The target is a cupin domain protein from Synergistota, and the sequence used here may be a single domain of it.

Target sequence: MKQSRDKELRNGLLEGQAPEGCEVSPSATPSPEEACTGRMDDLPLLDASALAPGVLKRIVFGPGRFWSDWVMRYFILPPGEKVPAHSHDWEHLAVALQGVGRLVIDGVAEDFSQGRWGHVPAGRPHSFENGGSEPFAFLCIVPTSGDPHAKRAQHRLSRQKSDE

The starting binder is a 66-residue helical miniprotein: VTMTKSALEQLAALSREQLEVLRESLEENIPDDPDQRQMSSLSYHAIEALLDGEDPAQAVRDAQRQ

Folding the sequences together gives this model.
């Protein structure tokens, strides 16, 4: 459900019901000048089945959404699943949002539970794992070239400019 | 390559509309990499079964025997 902002802050606290201020359709491309907030779970669901069974993916920022050279992906990895070990020529910048996770880099497992961040340099074998009993949610930021949805969006935007 | 009960439950919690979006994307975007194709196939068969009112765990097991 989208919200807007029409209430002032109370007593200097940043708590209270957020008023409706900006409503963006889940499928719409927002304007770069748009001042807005929203819920990540309201963003369009994208297929990420090639990465892990049952994983949920949404793009928070990227081509067509305030960024052009980077993409922030929001993943929910089901209990007991993992993105298998792989490597590629781009890096990951990752932030664990909720749950218990592990980030395995060069075969060395590190705690990647809620509140932790991780950096995977380009070329390093790595996996994201949910060995817990609850969903594991995390953000993953890569260059646009590292995400198939973002690459398609950037190519489309580049073609539109070229055709002008 | 396997699909846990929890992964099936996460897909089953999606709305019919969300499942249909994922199915369409899976049908249109078949990965070139064989391991990625196998991974996508698990979710595809689970989603198809959910949309058809069939047992997604059985559908995944049947697909893995191919």
């Amino acid at each position: 459900m989208k919200q807007s902002r029409d209430k002032e802050l109370r007593n200097g606290l940043l708590e209270g019901q957020a008023p409706e201020g900006c409503e963006v359709s889940p499928s719409a491309t927002p304007s770069p000048e748009e001042a807005c907030t929203g819920r990540m779970d309201d963003l369009p669901l994208l297929d990420a089945s090639a990465l892990a069974p049952g994983v949920l993916k949404r793009i928070v920022f990227g081509p067509g959404r305030f960024w052009s050279d980077w993409v922030m992906r929001y993943f929910i990895l089901p209990p007991g699943e993992k993105v298998p070990a792989h490597s590629h020529d781009w890096e990951h910048l990752a932030v664990a949002l909720q749950g218990v996770g592990r980030l395995v880099i060069d075969g060395v497992a590190e705690d990647f539970s809620q509140g932790r961040w991780g950096h995977v340099p380009a070329g390093r074998p790595h996996s994201f794992e949910n060995g817990g009993s609850e969903p594991f949610a995390f953000l993953c930021i890569v260059p646009t070239s590292g995400d198939p949805h973002a690459k398609r969006a950037q190519h489309r935007l580049s073609r539109q400019k070229s055709d002008e | 390559v396997t699909m846990t009960k929890s992964a099936l439950e996460q897909l089953a919690a999606l709305s019919r509309e969300q499942l249909e979006v994922l199915r369409e994307s899976l049908e249109e975007n078949i990965p070139d990499d064989p391991d990625q194709r196998q991974m996508s196939s698990l979710s595809y068969h689970a989603i198809e079964a959910l949309l058809d009112g069939e047992d997604p765990a059985q559908a995944v097991r049947d697909a893995q025997r191919q």

The site is largely loop, with some strand and helix. The binder's first helix lies by target Pro53, Gly54, Leu56 and the stretch from Ile76 to Glu81. Its second helix meets target Leu45 and Asp47, and its third reaches target Ala50. All structures and effects on binding here are computed predictions, and none has been measured. Each mutant is made from the incumbent, the best binder so far, and compared with it.

The first mutant has glutamate in place of Leu11, which rests on target Gly54, and leucine in place of Gln18, which rests on target Leu45. The predicted effect is reduced engagement relative to the starting design. The binder shifts, and neither new residue holds a steady contact. A charge probably suits the surface at Gly54 poorly, though either mutation could be responsible.

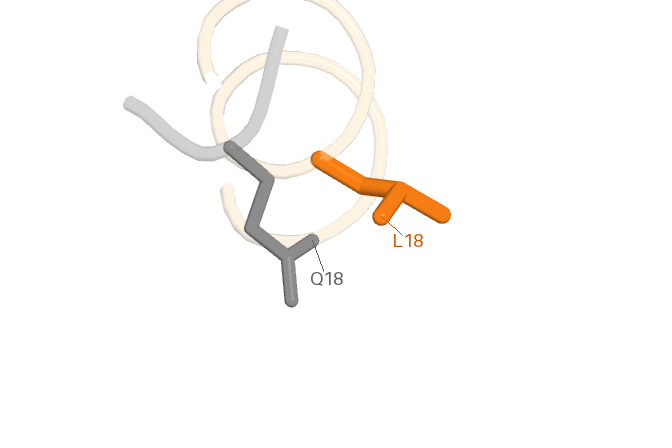
Leucine in place of Gln18, with the old binder overlaid on the new pose, the old side chain gray and the new one orange; target residues, blue in these close-ups, are too distant to appear. Only one of the repeated predictions is pictured each time, with dashes for its possible hydrogen bonds; the description keeps to bonds found in a majority of the models.

Next comes glutamate in place of Met39, a third-helix residue that grazes target Ser49, Ala50, Leu51 and Pro53. The thing to know about this mutation is that it weakens the modelled interaction. Glu39 finds no lasting partner, the binder moves, and its Gln38 meets target Pro53. This mostly nonpolar patch seems to prefer methionine to a carboxylate, which is costly to strip of water.

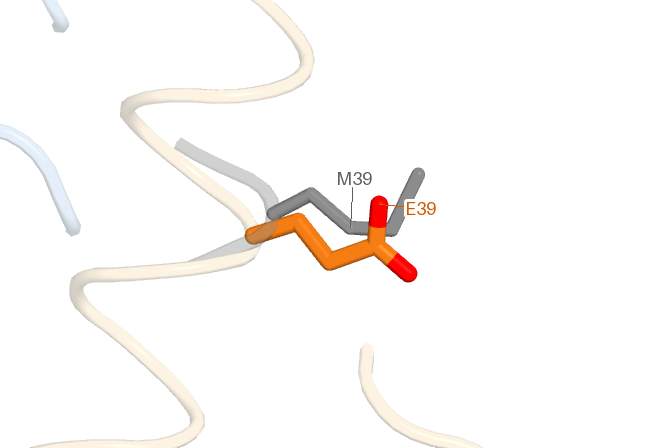
Glutamate in place of Met39, with the old binder overlaid on the new pose and no target residue near enough to draw.

Another mutant has serine in place of Ala7, which sits against target Pro78, and isoleucine in place of Leu26, which sits against target Asp47. Predicted affinity turns out higher, and this becomes the incumbent. In a shifted pose, Ser7 lies against target Pro53 and hydrogen-bonds to its backbone and to target Glu81. Ile26 stays on Asp47, and binder Asn29 gains a hydrogen bond to target Arg152. The new polar contacts may help, but neither mutation can be credited alone.

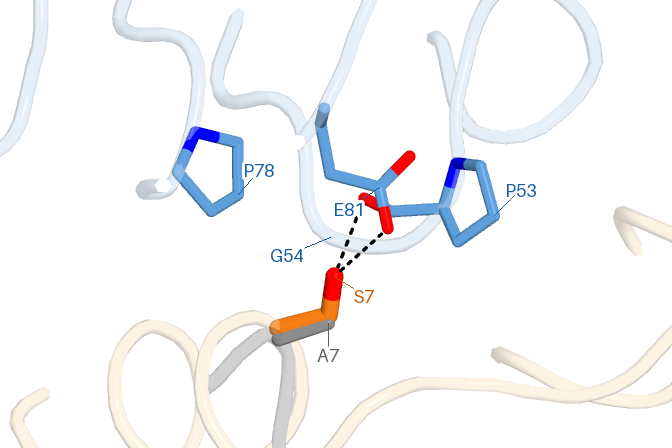
Serine in place of Ala7 near target Pro53, Gly54, Pro78 and Glu81, with the old binder overlaid on the new pose.

On the second helix, arginine goes in place of Val21, which skims target Pro44 and Leu45, and glutamine in place of Glu27, which has no steady target contact. Binding holds roughly steady, per the model, and the incumbent stays. Arg21 brushes the same residues and target Pro26, while Gln27 remains unengaged. Binder Leu22 trades target Asp47 for Leu45. Both mutated positions appear peripheral.

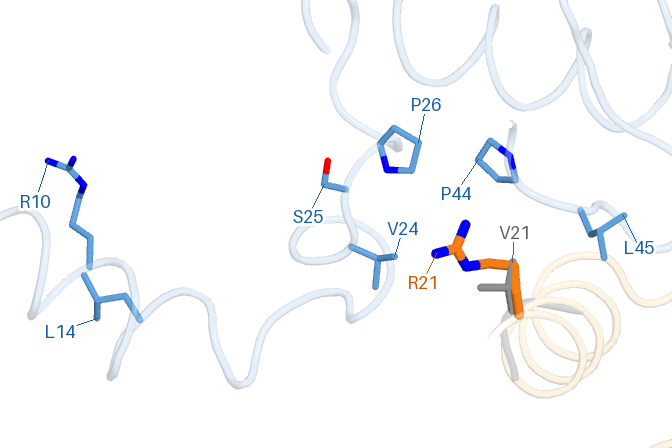
Arginine in place of Val21, shown with target residues including Pro26, Pro44 and Leu45.

Arginine in place of Val21, at the same light contact with target Pro44 and Leu45, is then tried alone. Predicted engagement is comparable to the incumbent's, and the mutation is not kept. Arg21 again only skims target Pro26, Pro44 and Leu45, so this rim position seems to accept a long charged side chain without profiting from it.

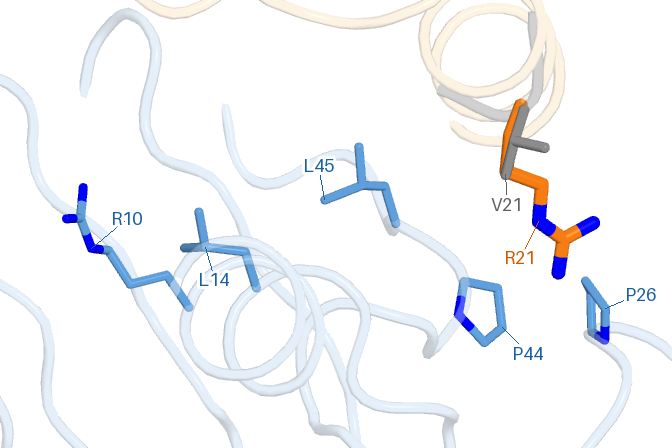
Arginine in place of Val21 as a single mutation, with target Arg10, Leu14, Pro26, Pro44 and Leu45.

The next mutant has tyrosine in place of Arg16 and aspartate in place of Glu48, on the second and third helices, where neither original steadily touches the target. The pair weakens the predicted interaction. The binder docks differently, with Asp48 forming salt bridges to target Arg152 and Arg156 and Tyr16 still unengaged. Those charge pairs apparently do not make up for leaving the earlier pose.

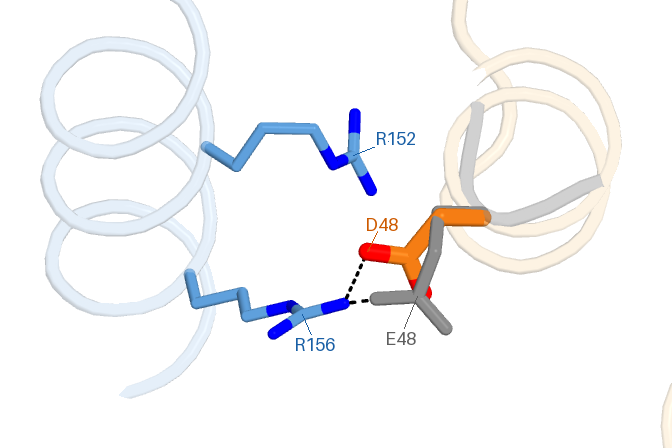
Aspartate in place of Glu48 beside target Arg152 and Arg156, with the old binder overlaid on the new pose.

Phenylalanine goes in place of Leu11, the first-helix residue over target Gly54. Computed affinity turns out higher, making this the incumbent. Phe11 covers both Gly54 and target Leu56. Binder Val21 settles against target Leu45 and binder Leu22 against target Leu46. The hydrogen bond to target Ser49 passes from binder Ser40 to Ser43, and binder Ser7 loses its packing against target Pro53. Glycine has no side chain, so it plausibly leaves room for a flat ring to lie down and reach the neighboring leucine.

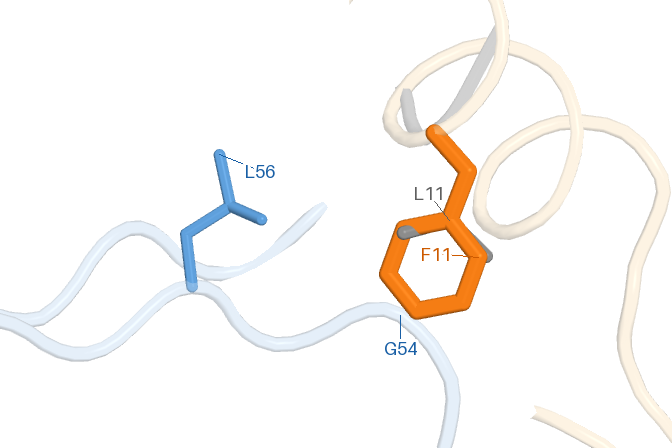
Phenylalanine in place of Leu11, with target Gly54 and Leu56.

Next are alanine in place of Ser7, which hydrogen-bonds to target Glu81 and the backbone of target Pro53, and arginine in place of the unengaged Glu27. Binding rises, per the model, and the new incumbent carries both along with Phe11 and Ile26. Ala7 rests against Pro53, Arg27 has no steady partner, and the binder's Met3 and Met39 let go of target Pro53 and Ala52, respectively. The serine's hydrogen bonds look dispensable, but the contacts do not explain the gain or assign it to either mutation.

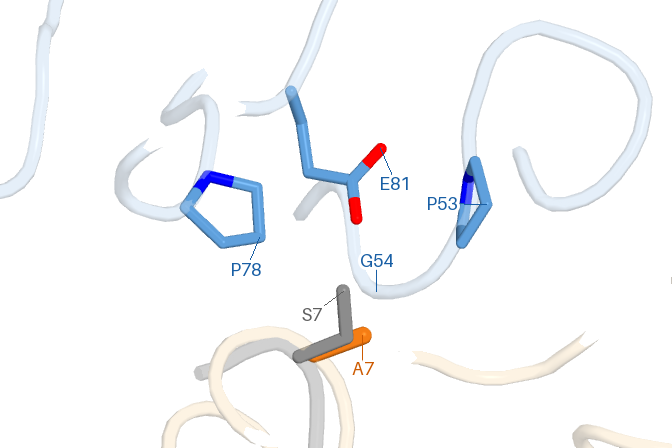
Alanine in place of Ser7, with target Pro53, Gly54, Pro78 and Glu81.

One mutant has isoleucine in place of Ser6, which lies against target Pro79 and hydrogen-bonds to its backbone, and histidine in place of Ala7, beside target Pro53. Predicted engagement is greatly reduced relative to the incumbent. Ile6 touches Pro79 without the hydrogen bond. His7 spreads over target Pro53, Gly54 and Pro78 and bonds to target Glu81, which binder Thr4 releases. Crowding, the lost bonds or both may be to blame.

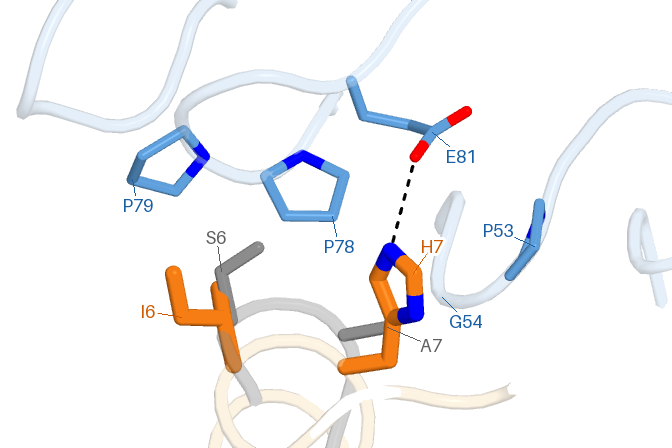
Isoleucine in place of Ser6 and histidine in place of Ala7, with target Pro53, Gly54, Pro78, Pro79 and Glu81.

Where the second helix ends, tyrosine goes in place of Glu28, whose backbone hydrogen-bonds to target Arg152, and alanine in place of Asn29, which touches and hydrogen-bonds to target His149. These mutations sharply weaken the modelled interaction. The binder can no longer be placed reliably, so its contacts are unknown. Losing the asparagine's amide and adding a bulky ring are both possible causes.

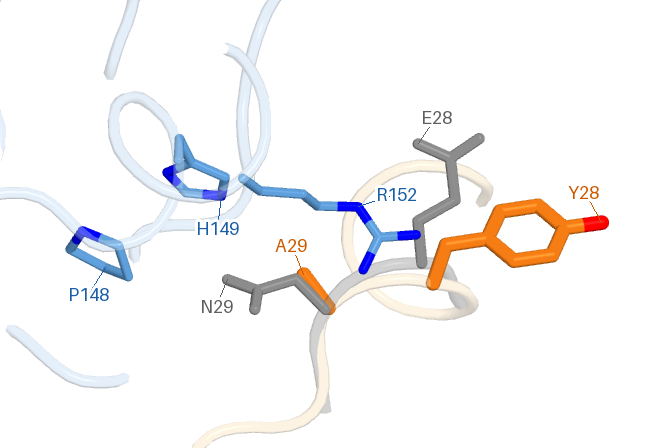
Tyrosine in place of Glu28 and alanine in place of Asn29, overlaid on the earlier pose beside target Pro148, His149 and Arg152.

Glutamine in place of Glu28 changes only the residue whose backbone meets target Arg152. Predicted affinity turns out about unchanged, and the incumbent stays. Gln28 has no steady contact, so neither the charge nor that backbone bond seems essential. The previous loss therefore more likely comes from the tyrosine's bulk or the removal of Asn29.

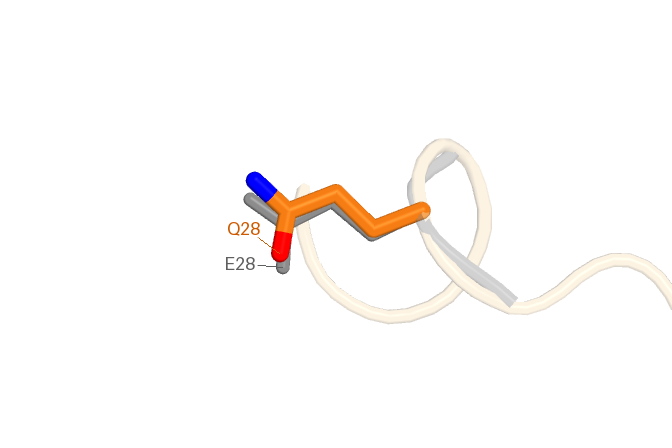
Glutamine in place of Glu28, with the old binder overlaid on the new pose and no target residue within drawing range.

The following mutant has alanine in place of Phe11, which covers target Gly54 and Leu56, and arginine in place of Gln36, which lies against target Ala50. Binding drops steeply, per the model, and no dependable pose emerges. Removing the ring fits the loss, given its earlier benefit, but Arg36 may contribute too.

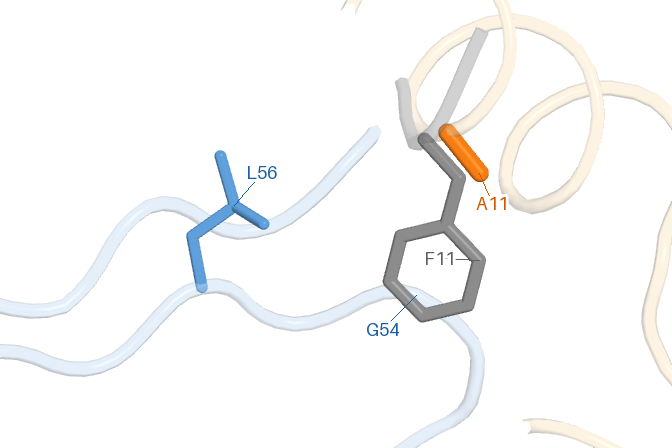
Alanine in place of Phe11, with target Gly54 and Leu56.

Back on the first helix, alanine goes in place of Ser6, the hydrogen-bond partner of target Pro79, and valine in place of Ala7, next to target Pro53. Computed engagement falls far below the incumbent's. Ala6 touches Pro79 but cannot bond to it, while Val7 contacts target Pro53, Gly54, Pro78 and Glu81. Binder Phe11 loses target Leu56, and the bond to target Ser49 returns from binder Ser43 to Ser40. Both mutants at this pair of positions remove the hydroxyl at 6 and enlarge 7, so the two likely causes remain entangled.

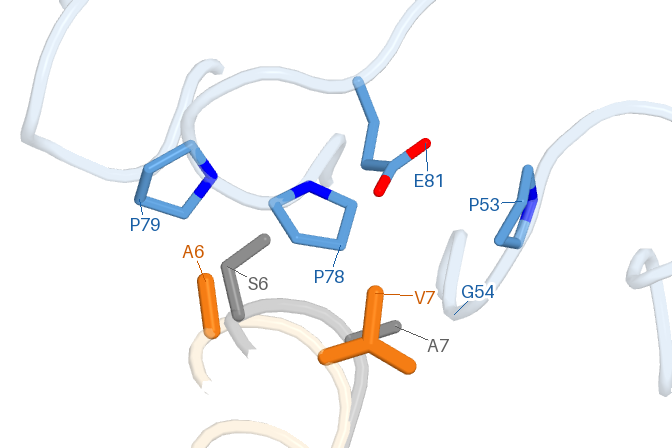
Alanine in place of Ser6 and valine in place of Ala7, with target Pro53, Gly54, Pro78, Pro79 and Glu81.

In the middle of the second helix, lysine goes in place of Leu22, which lies along target Leu45, Leu46 and Asp47. Leucine also goes in place of Ser25, which touches Leu46 and Asp47 and hydrogen-bonds to the latter's backbone. The pair greatly weakens the predicted interaction. The binder takes a different pose in which neither residue engages steadily. This loop probably needs the nonpolar contact at 22, the small hydroxyl at 25, or both.

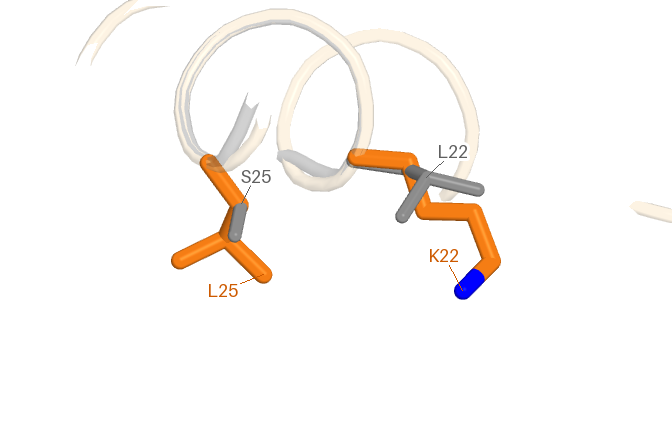
Lysine in place of Leu22 and leucine in place of Ser25, with the old binder overlaid on the new pose and no target residue close enough to show.

Phenylalanine goes in place of Gln10, which hydrogen-bonds to the backbones of target Gly54 and Ile76 and lies against target Leu56 and Pro78. Modelled affinity turns out much lower. The ring touches target Leu56, Ile76, Leu77, Pro78, Pro79 and Pro135, but the hydrogen bonds are gone. Binder Thr4 gains packing against target Glu81, while binder Phe11 loses Leu56. A rigid ring may be too bulky here and displace its neighbor.

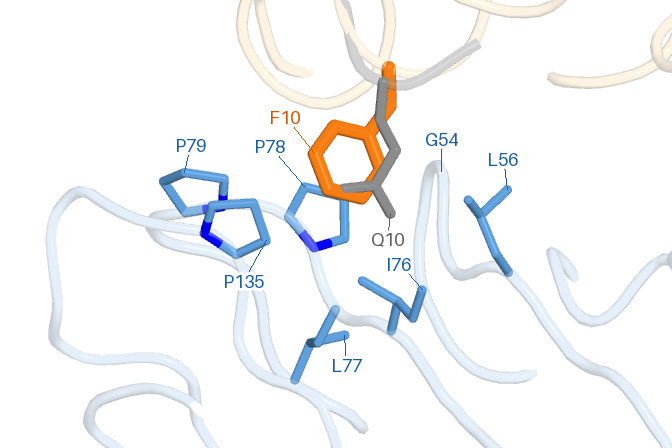
Phenylalanine in place of Gln10, with target Gly54, Leu56, Ile76 through Pro79, and Pro135.

Methionine in place of Gln10 alters the same residue, bonded to the backbones of target Gly54 and Ile76. Binding holds about steady, per the model, and the incumbent keeps its glutamine. Met10 also lacks the hydrogen bonds, but fits against target Leu56, Ile76, Pro78 and Pro135. A slim, flexible side chain can apparently compensate through nonpolar contact, which points to shape as phenylalanine's problem.

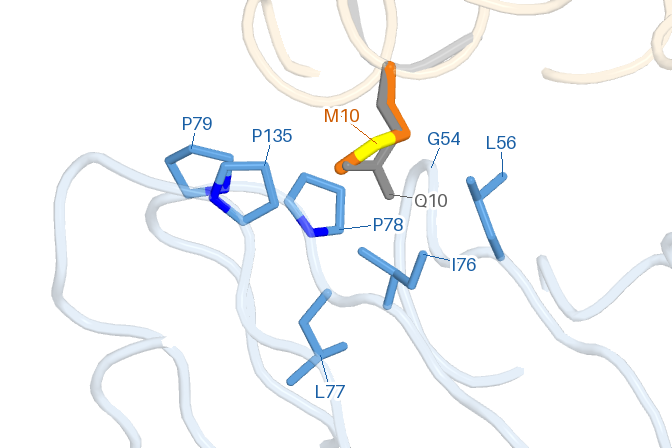
Methionine in place of Gln10, with target Gly54, Leu56, Ile76 through Pro79, and Pro135.

Serine in place of Leu22 and arginine in place of Ser25 change the residues lying along target Leu45 to Asp47. Predicted engagement is much reduced relative to the incumbent. The binder docks differently, with Ser22 against target Pro79. Arg25 bonds to that proline's backbone, touches target Gly80 and forms a salt bridge with target Glu81. As before, a polar residue at 22 with a large one at 25 seems unable to hold the original loop.

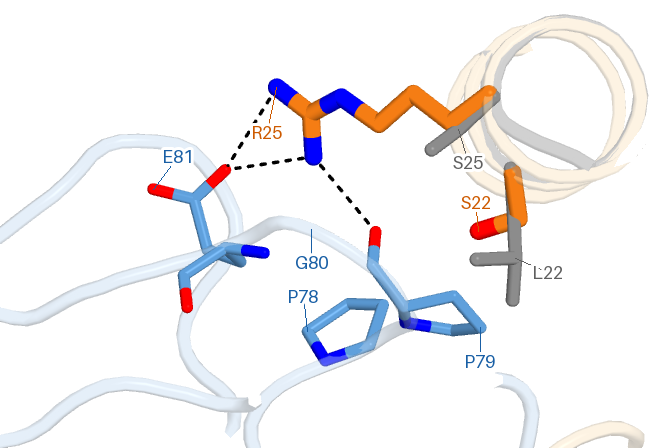
Serine in place of Leu22 and arginine in place of Ser25 near target Pro78, Pro79, Gly80 and Glu81, with the old binder overlaid on the new pose.

Tyrosine goes in place of Phe11, over target Gly54 and Leu56, and lysine in place of Ile26, against target Asp47. Together they markedly weaken the computed interaction. Tyr11 keeps the ring's contacts, and Lys26 adds a salt bridge to Asp47 and a hydrogen bond to target Ser49. Binder Val21 loses target Pro44, and binder Met39 loses Ser49. Burying a hydroxyl or a charge may cost more than the new bonds return, but the contacts do not settle it.

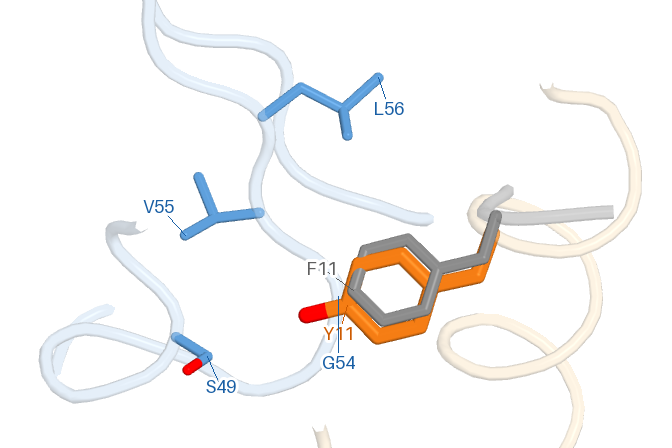
Tyrosine in place of Phe11, with target Ser49, Gly54, Val55 and Leu56.

The best design overall has phenylalanine in place of Leu11, isoleucine in place of Leu26 and arginine in place of Glu27, with Ala7 restored. It is predicted to bind far better than the start, through a confidently modelled interface.

Final sequence: VTMTKSALEQFAALSREQLEVLRESIRENIPDDPDQRQMSSLSYHAIEALLDGEDPAQAVRDAQRQ

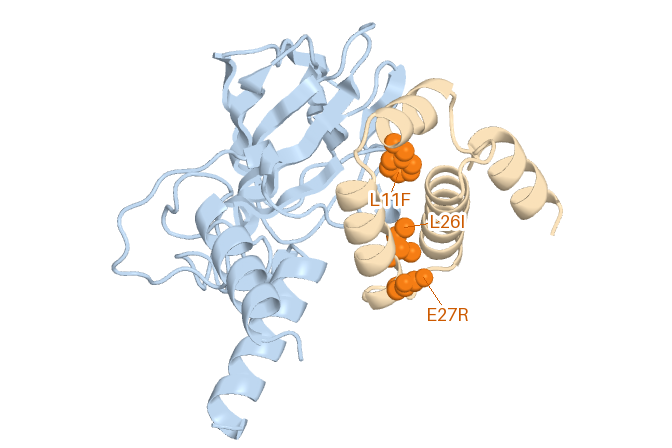
The whole final complex, with the target pale blue, the binder pale orange and the side chains that differ from the start as orange spheres.

The predictions favor a binder that covers the target's nonpolar loop surfaces and bonds to exposed backbone with compact polar side chains. The clearest preference is phenylalanine at binder position 11, over target Gly54 and Leu56. Position 10 suits unbranched, flexible glutamine or methionine, and a phenylalanine there should be avoided. Serine at 6, bonded to target Pro79, goes best with a small residue at 7 beside target Pro53.

Along target Leu45 to Asp47, the predictions favor binder Leu22, Ser25 and Ile26, though each is tested only in a pair. Binder Met39 should stay nonpolar near target Ser49 and Pro53, and binder Asn29 is worth keeping against target His149. Binder positions 21, 27 and 28 tolerate some polar substitutions. Above all, avoid disturbing the central contacts for the sake of extra ones: larger side chains at 7 and 10, and new salt bridges from 25, 26 and 48, all appear in mutants with weaker predicted binding.